Designing an antibody against a bacterial nucleotidyltransferase domain

A tyrosine flanked by two acidic residues stands out on one helix of this target, a bacterial nucleotidyltransferase domain-containing protein. The binder is an antibody Fv that covers this helix, a leucine-rich stretch after it and part of another helix. Every structure and outcome here comes from computation, and none has been measured.

Target sequence: MKRIEDIDTGLKPQVIAAIRGVLLEYPEIESAILYGSRATGQWRRASDIDLTLTGKSLTYARLCEIDYELDELLLPWKIDLSILHQIKNPELVRRIEIDGVLLYEAHTKDETVTPSVSGNTS

Starting design: VH: EVQLQQSGAELVRAGSSVKMSCKASGYSFTNTIINWVKQRPGQGLEWIGYIIPASDVTKYNEKFKGKTTLTVDKSSSTAYMQLRSLTSEDSAVYFCARQDYRSVNEPKLYWGQGTTLTVSS VL: DIQMTQTTSSLSASLGDRVTISCRASQDILGSLNWYQQKPDGTVKLLIYYASNLRSGVPSRFSGSGSGTDYSLTISNLEQEDIATYFCQQGLRSPFTFGGGTKLEIK

The predicted pose of the binder on its target:
Amino acid sequence: MKRIEDIDTGLKPQVIAAIRGVLLEYPEIESAILYGSRATGQWRRASDIDLTLTGKSLTYARLCEIDYELDELLLPWKIDLSILHQIKNPELVRRIEIDGVLLYEAHTKDETVTPSVSGNTS
Amino acid sequence: EVQLQQSGAELVRAGSSVKMSCKASGYSFTNTIINWVKQRPGQGLEWIGYIIPASDVTKYNEKFKGKTTLTVDKSSSTAYMQLRSLTSEDSAVYFCARQDYRSVNEPKLYWGQGTTLTVSS
Amino acid sequence: DIQMTQTTSSLSASLGDRVTISCRASQDILGSLNWYQQKPDGTVKLLIYYASNLRSGVPSRFSGSGSGTDYSLTISNLEQEDIATYFCQQGLRSPFTFGGGTKLEIK
């Protein structure tokens, strides 16, 4: 799967870092995949952020909590949030598999527990 | 436009509890989050916490966890905040702020008019 | 907790002036900075979200700028209705903290 750093999403690095900062607070999230126009490079300035999460322990109730925490960022774009394994449309799942871009991945961190944000000051 | 109507001013004795309300006119609470904010005279605003009416999930500023309880009554589209063991430090204006799930890029965020709480000795 | 500092608590200006209100975060808030206006009657409204985005219905004389830890709100042509207290708030991480406010008055 392509990495977010290799794609022109039209989102500044600090926006990606802010989203990652929210996601890091939820250990149920294994990864987050950007899809849609921002993942294919066909974005417009007002394009939504289409994001799907992976994780065996993710529930719809938890998705709702994550969705509201992302909304508290008050980003100037709507975030369309889903859980990949709950998507019933096979065409969409296939498009995510082909065009999806990895925005966030939870793995064993050997260096720090800091979020994957651009700044490391406190 | 969404209107948030907060309950009227309260004058209460130290050591007691108070429960104030925040009612959304004309709407269901199903796609919203309700934040609560404290403003003491001469001080800035302090975020207390939020409640998600659809799931009753709450998140509190740690400073307020033992002081406050946030609840909702979905049938009346009303959010509540209870403050317990009142002291003079609790005298403030308390706001509710509603953020709706947005269908467009602009945030849908609205503030109530505030409820003034005065705690007397 | 992320501390938000507005070092100027009160500011006097004349009608027509350009006014700038500063806000500093104790750490990088990645642009997640909002500005609120509180009128003398106590009503609060969101003016600017995510550092520089103007809410619909807010006059274009208001603008926001900044990044990292340093942010500002500018009113380019002060009007009587702009007499208010202005608060910044970070939305990056709970608790979602506010600055101490800057009260704007007419000379």

Binder residues are marked HC (heavy chain) or LC (light chain), and unmarked residues are the target's. Numbering is sequential along each chain and follows no antibody scheme. Each step is compared with the best design so far, and its swaps are kept only if they improve on it.

HC K59, in CDR-H2, forms a salt bridge with target E69. Can a neutral polar side chain do the job, as in HC K59Q?

Prediction: The swap is expected to hurt badly. The variant has no reliable placement on the target, so its contacts cannot be read. The positive charge probably helps hold the binder against this acidic helix.

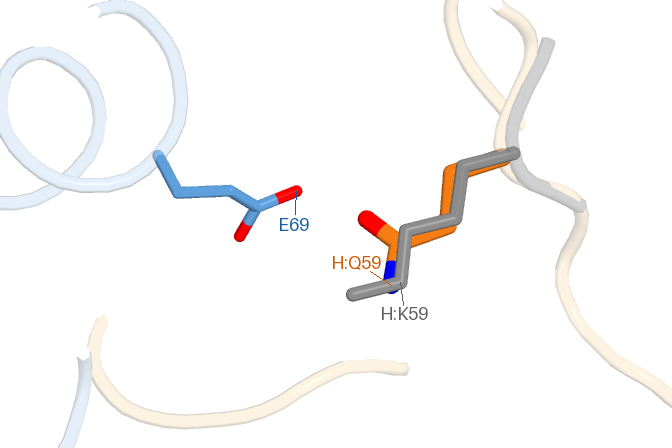
HC K59Q laid onto the earlier pose near target E69, with the old side chain gray, the new one orange and target residues blue. In every panel, a dashed line is a polar contact in that particular model; the discussion ignores those that don't recur across predictions.

HC Q99, in CDR-H3, hydrogen-bonds to the side chain and backbone of target D71. What does HC Q99R do?

Prediction: It is computed to be favorable and is kept. Arginine retains the backbone bond, forms salt bridges with D71 and E72, and lies against E72 and L74. A long, positive side chain seems well suited to a spot where acids adjoin a leucine.

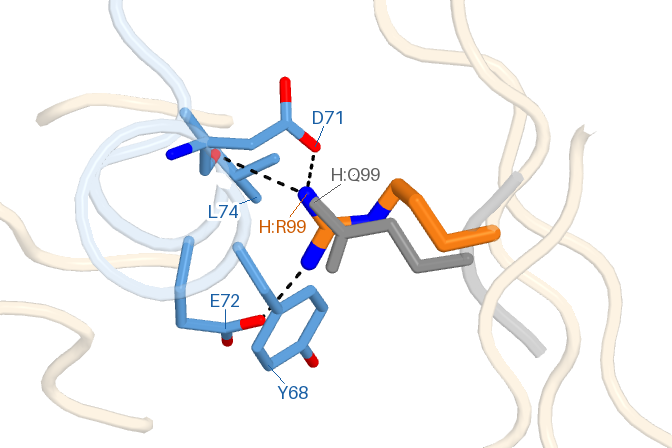
HC Q99R with target Y68, D71, E72 and L74.

In CDR-L1, LC S32 hydrogen-bonds to the backbone of target L73. What happens when LC S32A removes its hydroxyl?

Prediction: Little change is expected, and serine stays. Alanine only grazes L73, which suggests that the hydrogen bond is dispensable.

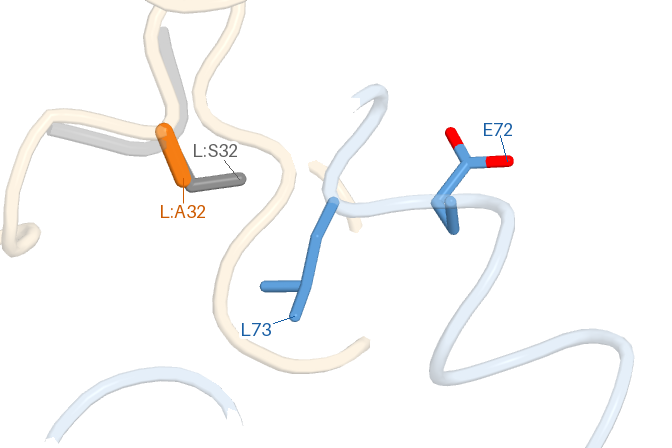
LC S32A with target E72 and L73.

HC N105, in CDR-H3, hydrogen-bonds to the backbones of target A46 and K78 and rests against P76 and W77. How does the loop fare with HC N105G?

Prediction: The result is unfavorable. Glycine just brushes P76. HC Y101 gains contact with Y68, but HC R102 loses its bonds to D71 and L75, and LC S32 its bond to L73. These wider losses suggest that glycine's flexibility unsettles the loop.

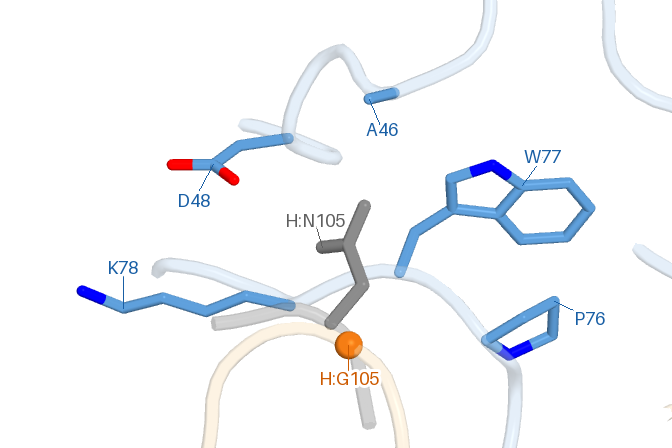
HC N105G with target A46, P76, W77 and K78.

LC L30, in CDR-L1, sits against target A17 and A18. Does the more flexible side chain of LC L30M matter?

Prediction: It comes out about even, so leucine remains. Methionine covers the same alanines, and either hydrophobic residue appears adequate for this patch.

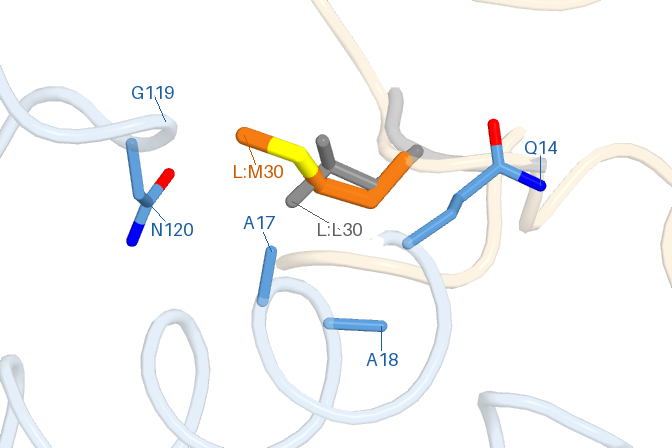
LC L30M with target Q14, A17 and A18.

The ring of LC Y50, in CDR-L2, meets target V15, L75 and P76. What comes of the smaller ring in LC Y50H?

Prediction: The swap is computed to be roughly neutral and is not kept. Histidine touches only L75, and CDR-H3 loses some contacts. New hydrogen bonds from HC K59 to Y26 and from LC S94 to E69 may compensate.

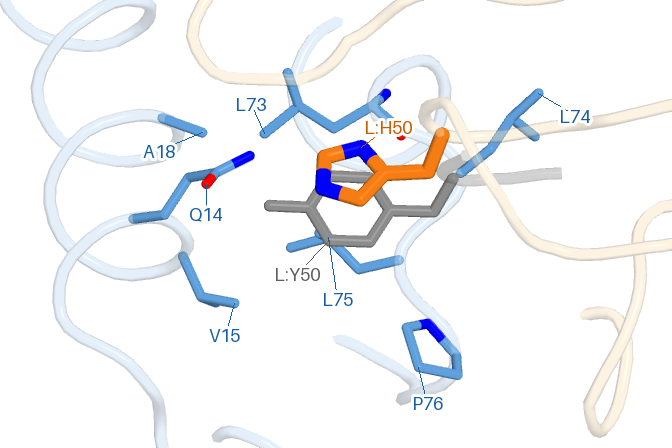
LC Y50H with target V15, L75 and P76.

LC S32 still holds its hydrogen bond to the backbone of target L73. What about a longer polar residue, LC S32Q?

Prediction: A large loss is expected. Glutamine lies against L73 without that bond, while HC R102 loses its bond to L75 and HC N105 lets go of A46 and P76. Since alanine is tolerated, the likely problem is bulk in a tight space.

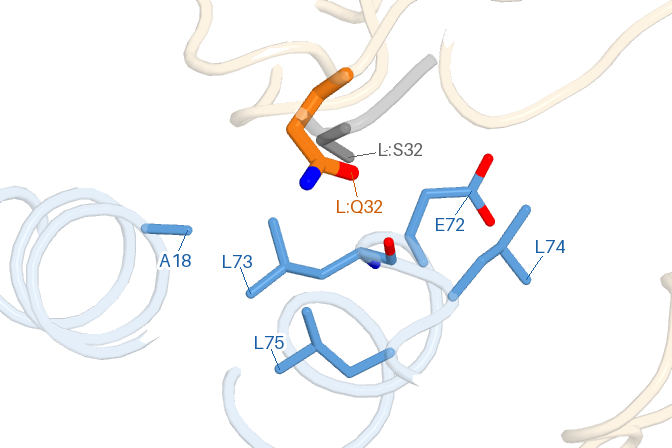
LC S32Q with target A18, E72, L73 and L74.

HC I33, in CDR-H1, touches target Y68. HC Y50, in CDR-H2, also touches Y68 and hydrogen-bonds to E69, while HC N105 contacts A46 and the stretch from P76 to K78. What is the joint effect of HC I33R + HC Y50A + HC N105V?

Prediction: The combination is expected to help, and all three swaps carry forward. Arginine keeps contact with Y68 and adds a salt bridge to D67. Alanine touches Y68, and valine only skims P76. HC K59 now reaches Y68 and LC S94 bonds to E69, while HC R102 trades its bond to L75 for contact with K78. Added positive charge and more room around Y68 are plausible reasons, but this step cannot divide the credit. It does suggest that the asparagine's bonds are not essential.

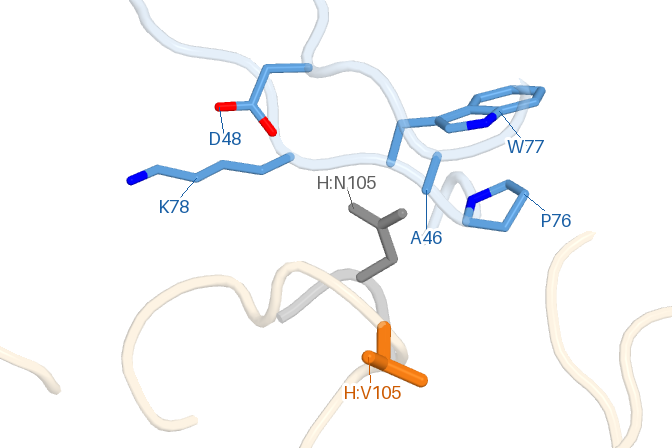
HC N105V with target A46, P76, W77 and K78.

LC G31, in CDR-L1, makes only glancing contact with target Q14. What follows from giving it a side chain with LC G31M?

Prediction: This is computed to be unfavorable. Methionine does settle against Q14, and HC R99 regains a backbone bond to D71, though HC R102 leaves K78. The contacts offer no clear explanation, but the loop may need glycine's backbone freedom.

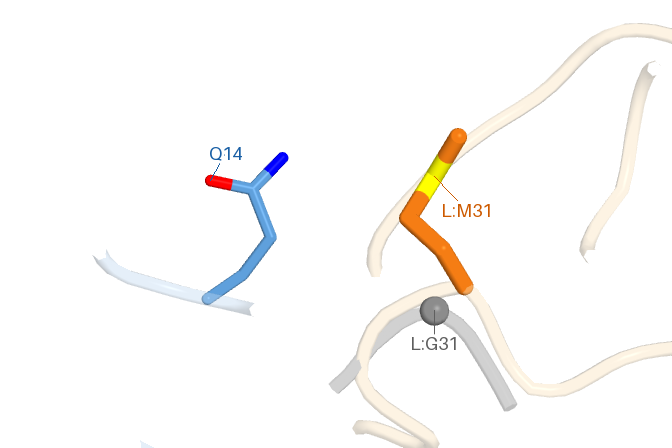
LC G31M with target Q14.

HC S55, in CDR-H2, nestles against target Y60 and C64. How does an aromatic ring fare there, in HC S55Y?

Prediction: It is expected to hurt. Tyrosine keeps both contacts and adds a hydrogen bond to Y60, while HC R33 gains contact with D71 and HC R102 loses K78. The ring may be awkward to accommodate, though the contacts do not show why.

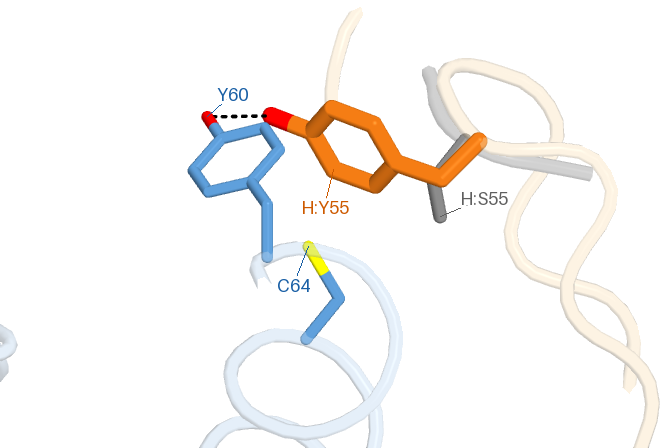
HC S55Y with target Y60 and C64.

HC N35, in CDR-H1, now hydrogen-bonds to target Y68. HC N35D keeps the shape and adds a negative charge, so which way does it go?

Prediction: The computed effect is unfavorable. Aspartate preserves the bond but sits close to E72, and the like charges probably repel. HC R33 switches its salt bridge from D67 to E72, and CDR-H2 loses contacts with A61 and C64.

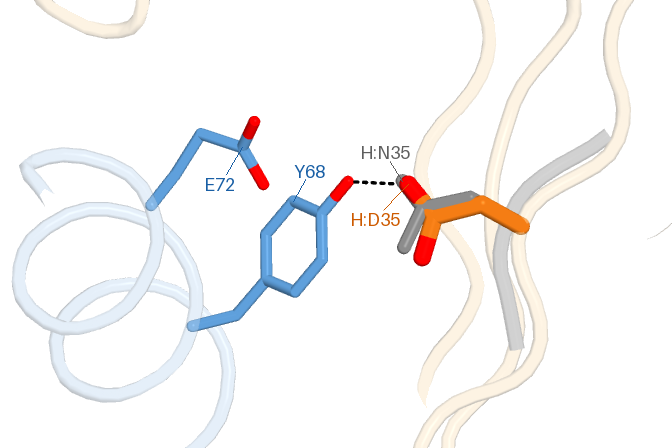
HC N35D with target Y68 and E72.

HC Y101, in CDR-H3, has no consistent partner on the target. What does a positive charge do here, with HC Y101K?

Prediction: No real difference is expected, and tyrosine stays. Lysine forms a salt bridge with D67 and touches Y68, but the pose shifts. HC R33 moves from D67 to E69 and E72, and HC N35 and HC A50 lose Y68. The new charge seems to trade one set of contacts for another.

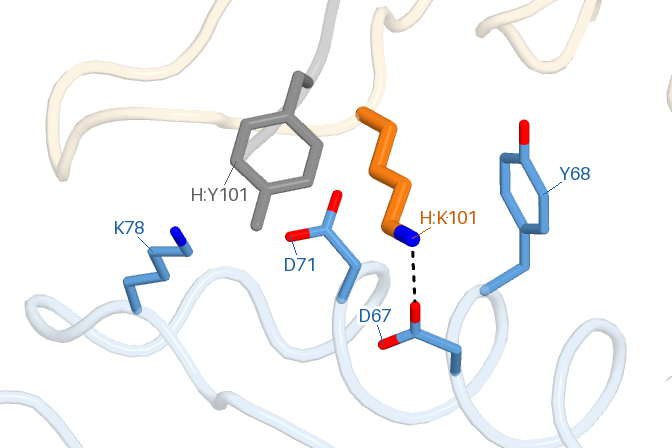
HC Y101K with target D67, Y68, D71 and K78.

HC S55 touches target Y60 and C64, LC Y50 touches V15 and L75, and LC R93, in CDR-L3, forms a salt bridge with E25. Where does HC S55N + LC Y50N + LC R93Y lead?

Prediction: The set is computed to be strongly unfavorable, and no dependable pose emerges. Losing a ring from the hydrophobic patch and a charge beside E25 could both contribute, but no single swap can be blamed.

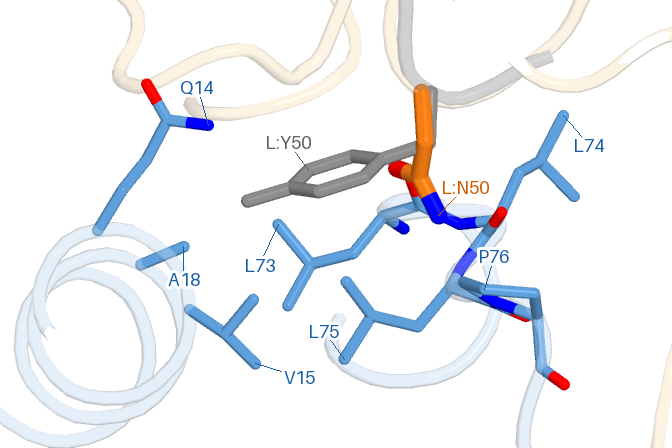
LC Y50N laid onto the earlier pose, with target V15, L75 and P76.

HC Y101 still lacks a stable target contact. Does removing its hydroxyl with HC Y101F make a difference?

Prediction: The design is expected to fare about the same, so the swap is set aside. Phenylalanine finds no lasting partner either. Together with the lysine result, this suggests a tolerant position.

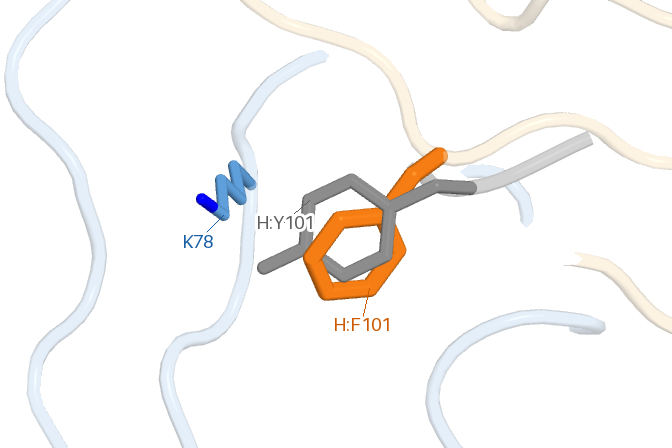
HC Y101F with target K78.

LC L92, in CDR-L3, leans on target A18. What happens when LC L92Q makes it polar?

Prediction: The swap is expected to help and joins the best design so far. Glutamine stays against A18 and adds a hydrogen bond to its backbone, while HC K59 gains close contact with E69. The amide probably supplies a polar match that leucine cannot, without giving up the fit.

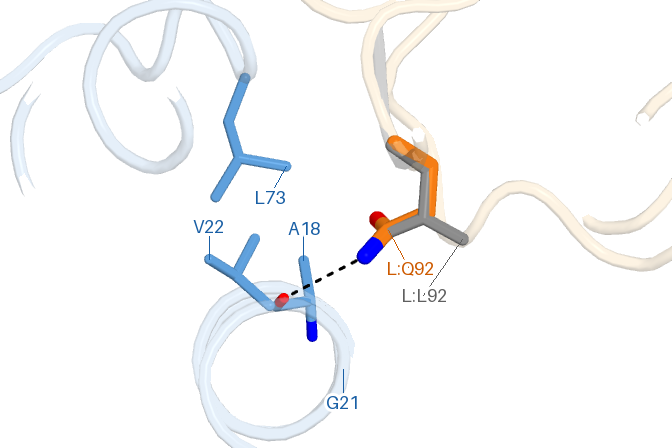
LC L92Q with target A18, G21, V22 and L73.

HC A50 lies against target Y68. What does restoring the starting residue with HC A50Y do?

Prediction: The reversal is computed to be unfavorable, and alanine stays. Tyrosine recovers the hydrogen bond to E69 but no longer rests against Y68. Framework residue HC W47 also loses its hydrogen bond and contact with Y68, and HC V57 loses C64. This isolates one of the earlier combined swaps and suggests that, in this background, alanine leaves room for the target's ring.

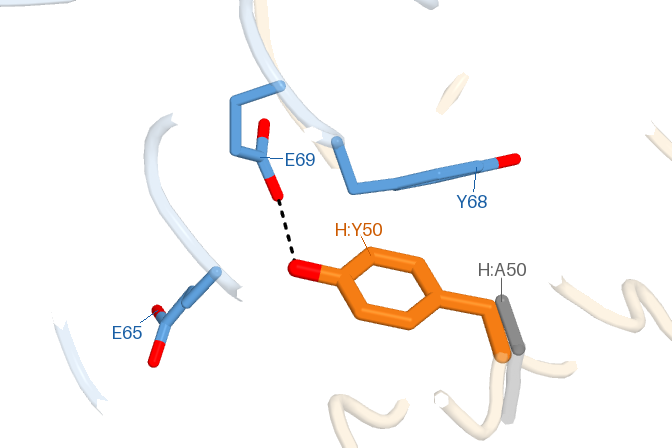
HC A50Y with target E65, Y68 and E69.

The best design overall carries HC I33R + HC Y50A + HC Q99R + HC N105V + LC L92Q. It is predicted to be far better than the start, with a confidently modelled interface.

Final design: VH: EVQLQQSGAELVRAGSSVKMSCKASGYSFTNTRINWVKQRPGQGLEWIGAIIPASDVTKYNEKFKGKTTLTVDKSSSTAYMQLRSLTSEDSAVYFCARRDYRSVVEPKLYWGQGTTLTVSS VL: DIQMTQTTSSLSASLGDRVTISCRASQDILGSLNWYQQKPDGTVKLLIYYASNLRSGVPSRFSGSGSGTDYSLTISNLEQEDIATYFCQQGQRSPFTFGGGTKLEIK

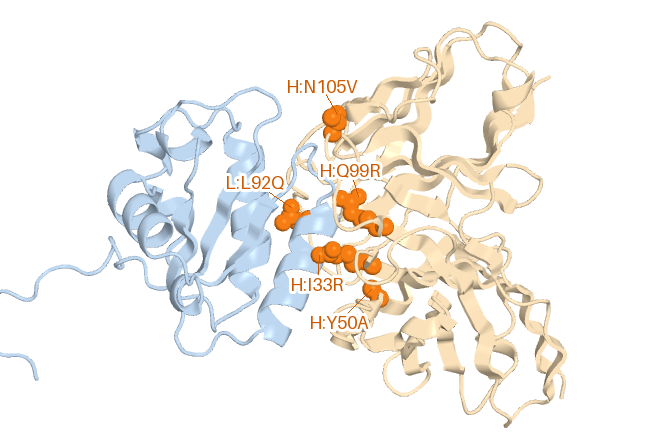
The final complex, with the target pale blue, the binder pale orange and side chains that differ from the start as orange spheres.

The predictions favor a binder that makes room for target Y68 and meets the surrounding acids with positive charge. A small residue at HC 50 appears to let Y68 hydrogen-bond with HC N35 and HC W47. In the final model, HC K59 pairs with E65 and E69, HC R99 with D71, and HC R33 with D67 and D71, although the arginine at HC 33 is never tested alone.

Along the other side, the models favor covering target L74, L75 and P76 with rings such as LC Y49 and LC Y50, with histidine tolerated at LC 50. They favor a hydrophobic residue at LC 30 over A17 and A18, and glutamine at LC 92 to reach the backbone of A18. LC R93 pairs with E25 at the edge.

The predictions argue against removing the charge at HC 59, placing an acid at HC 35 near E72, or putting glycine at HC 105. They also prefer small side chains at LC 31, LC 32 and HC 55, where the bulkier residues tried fare worse even while touching the target.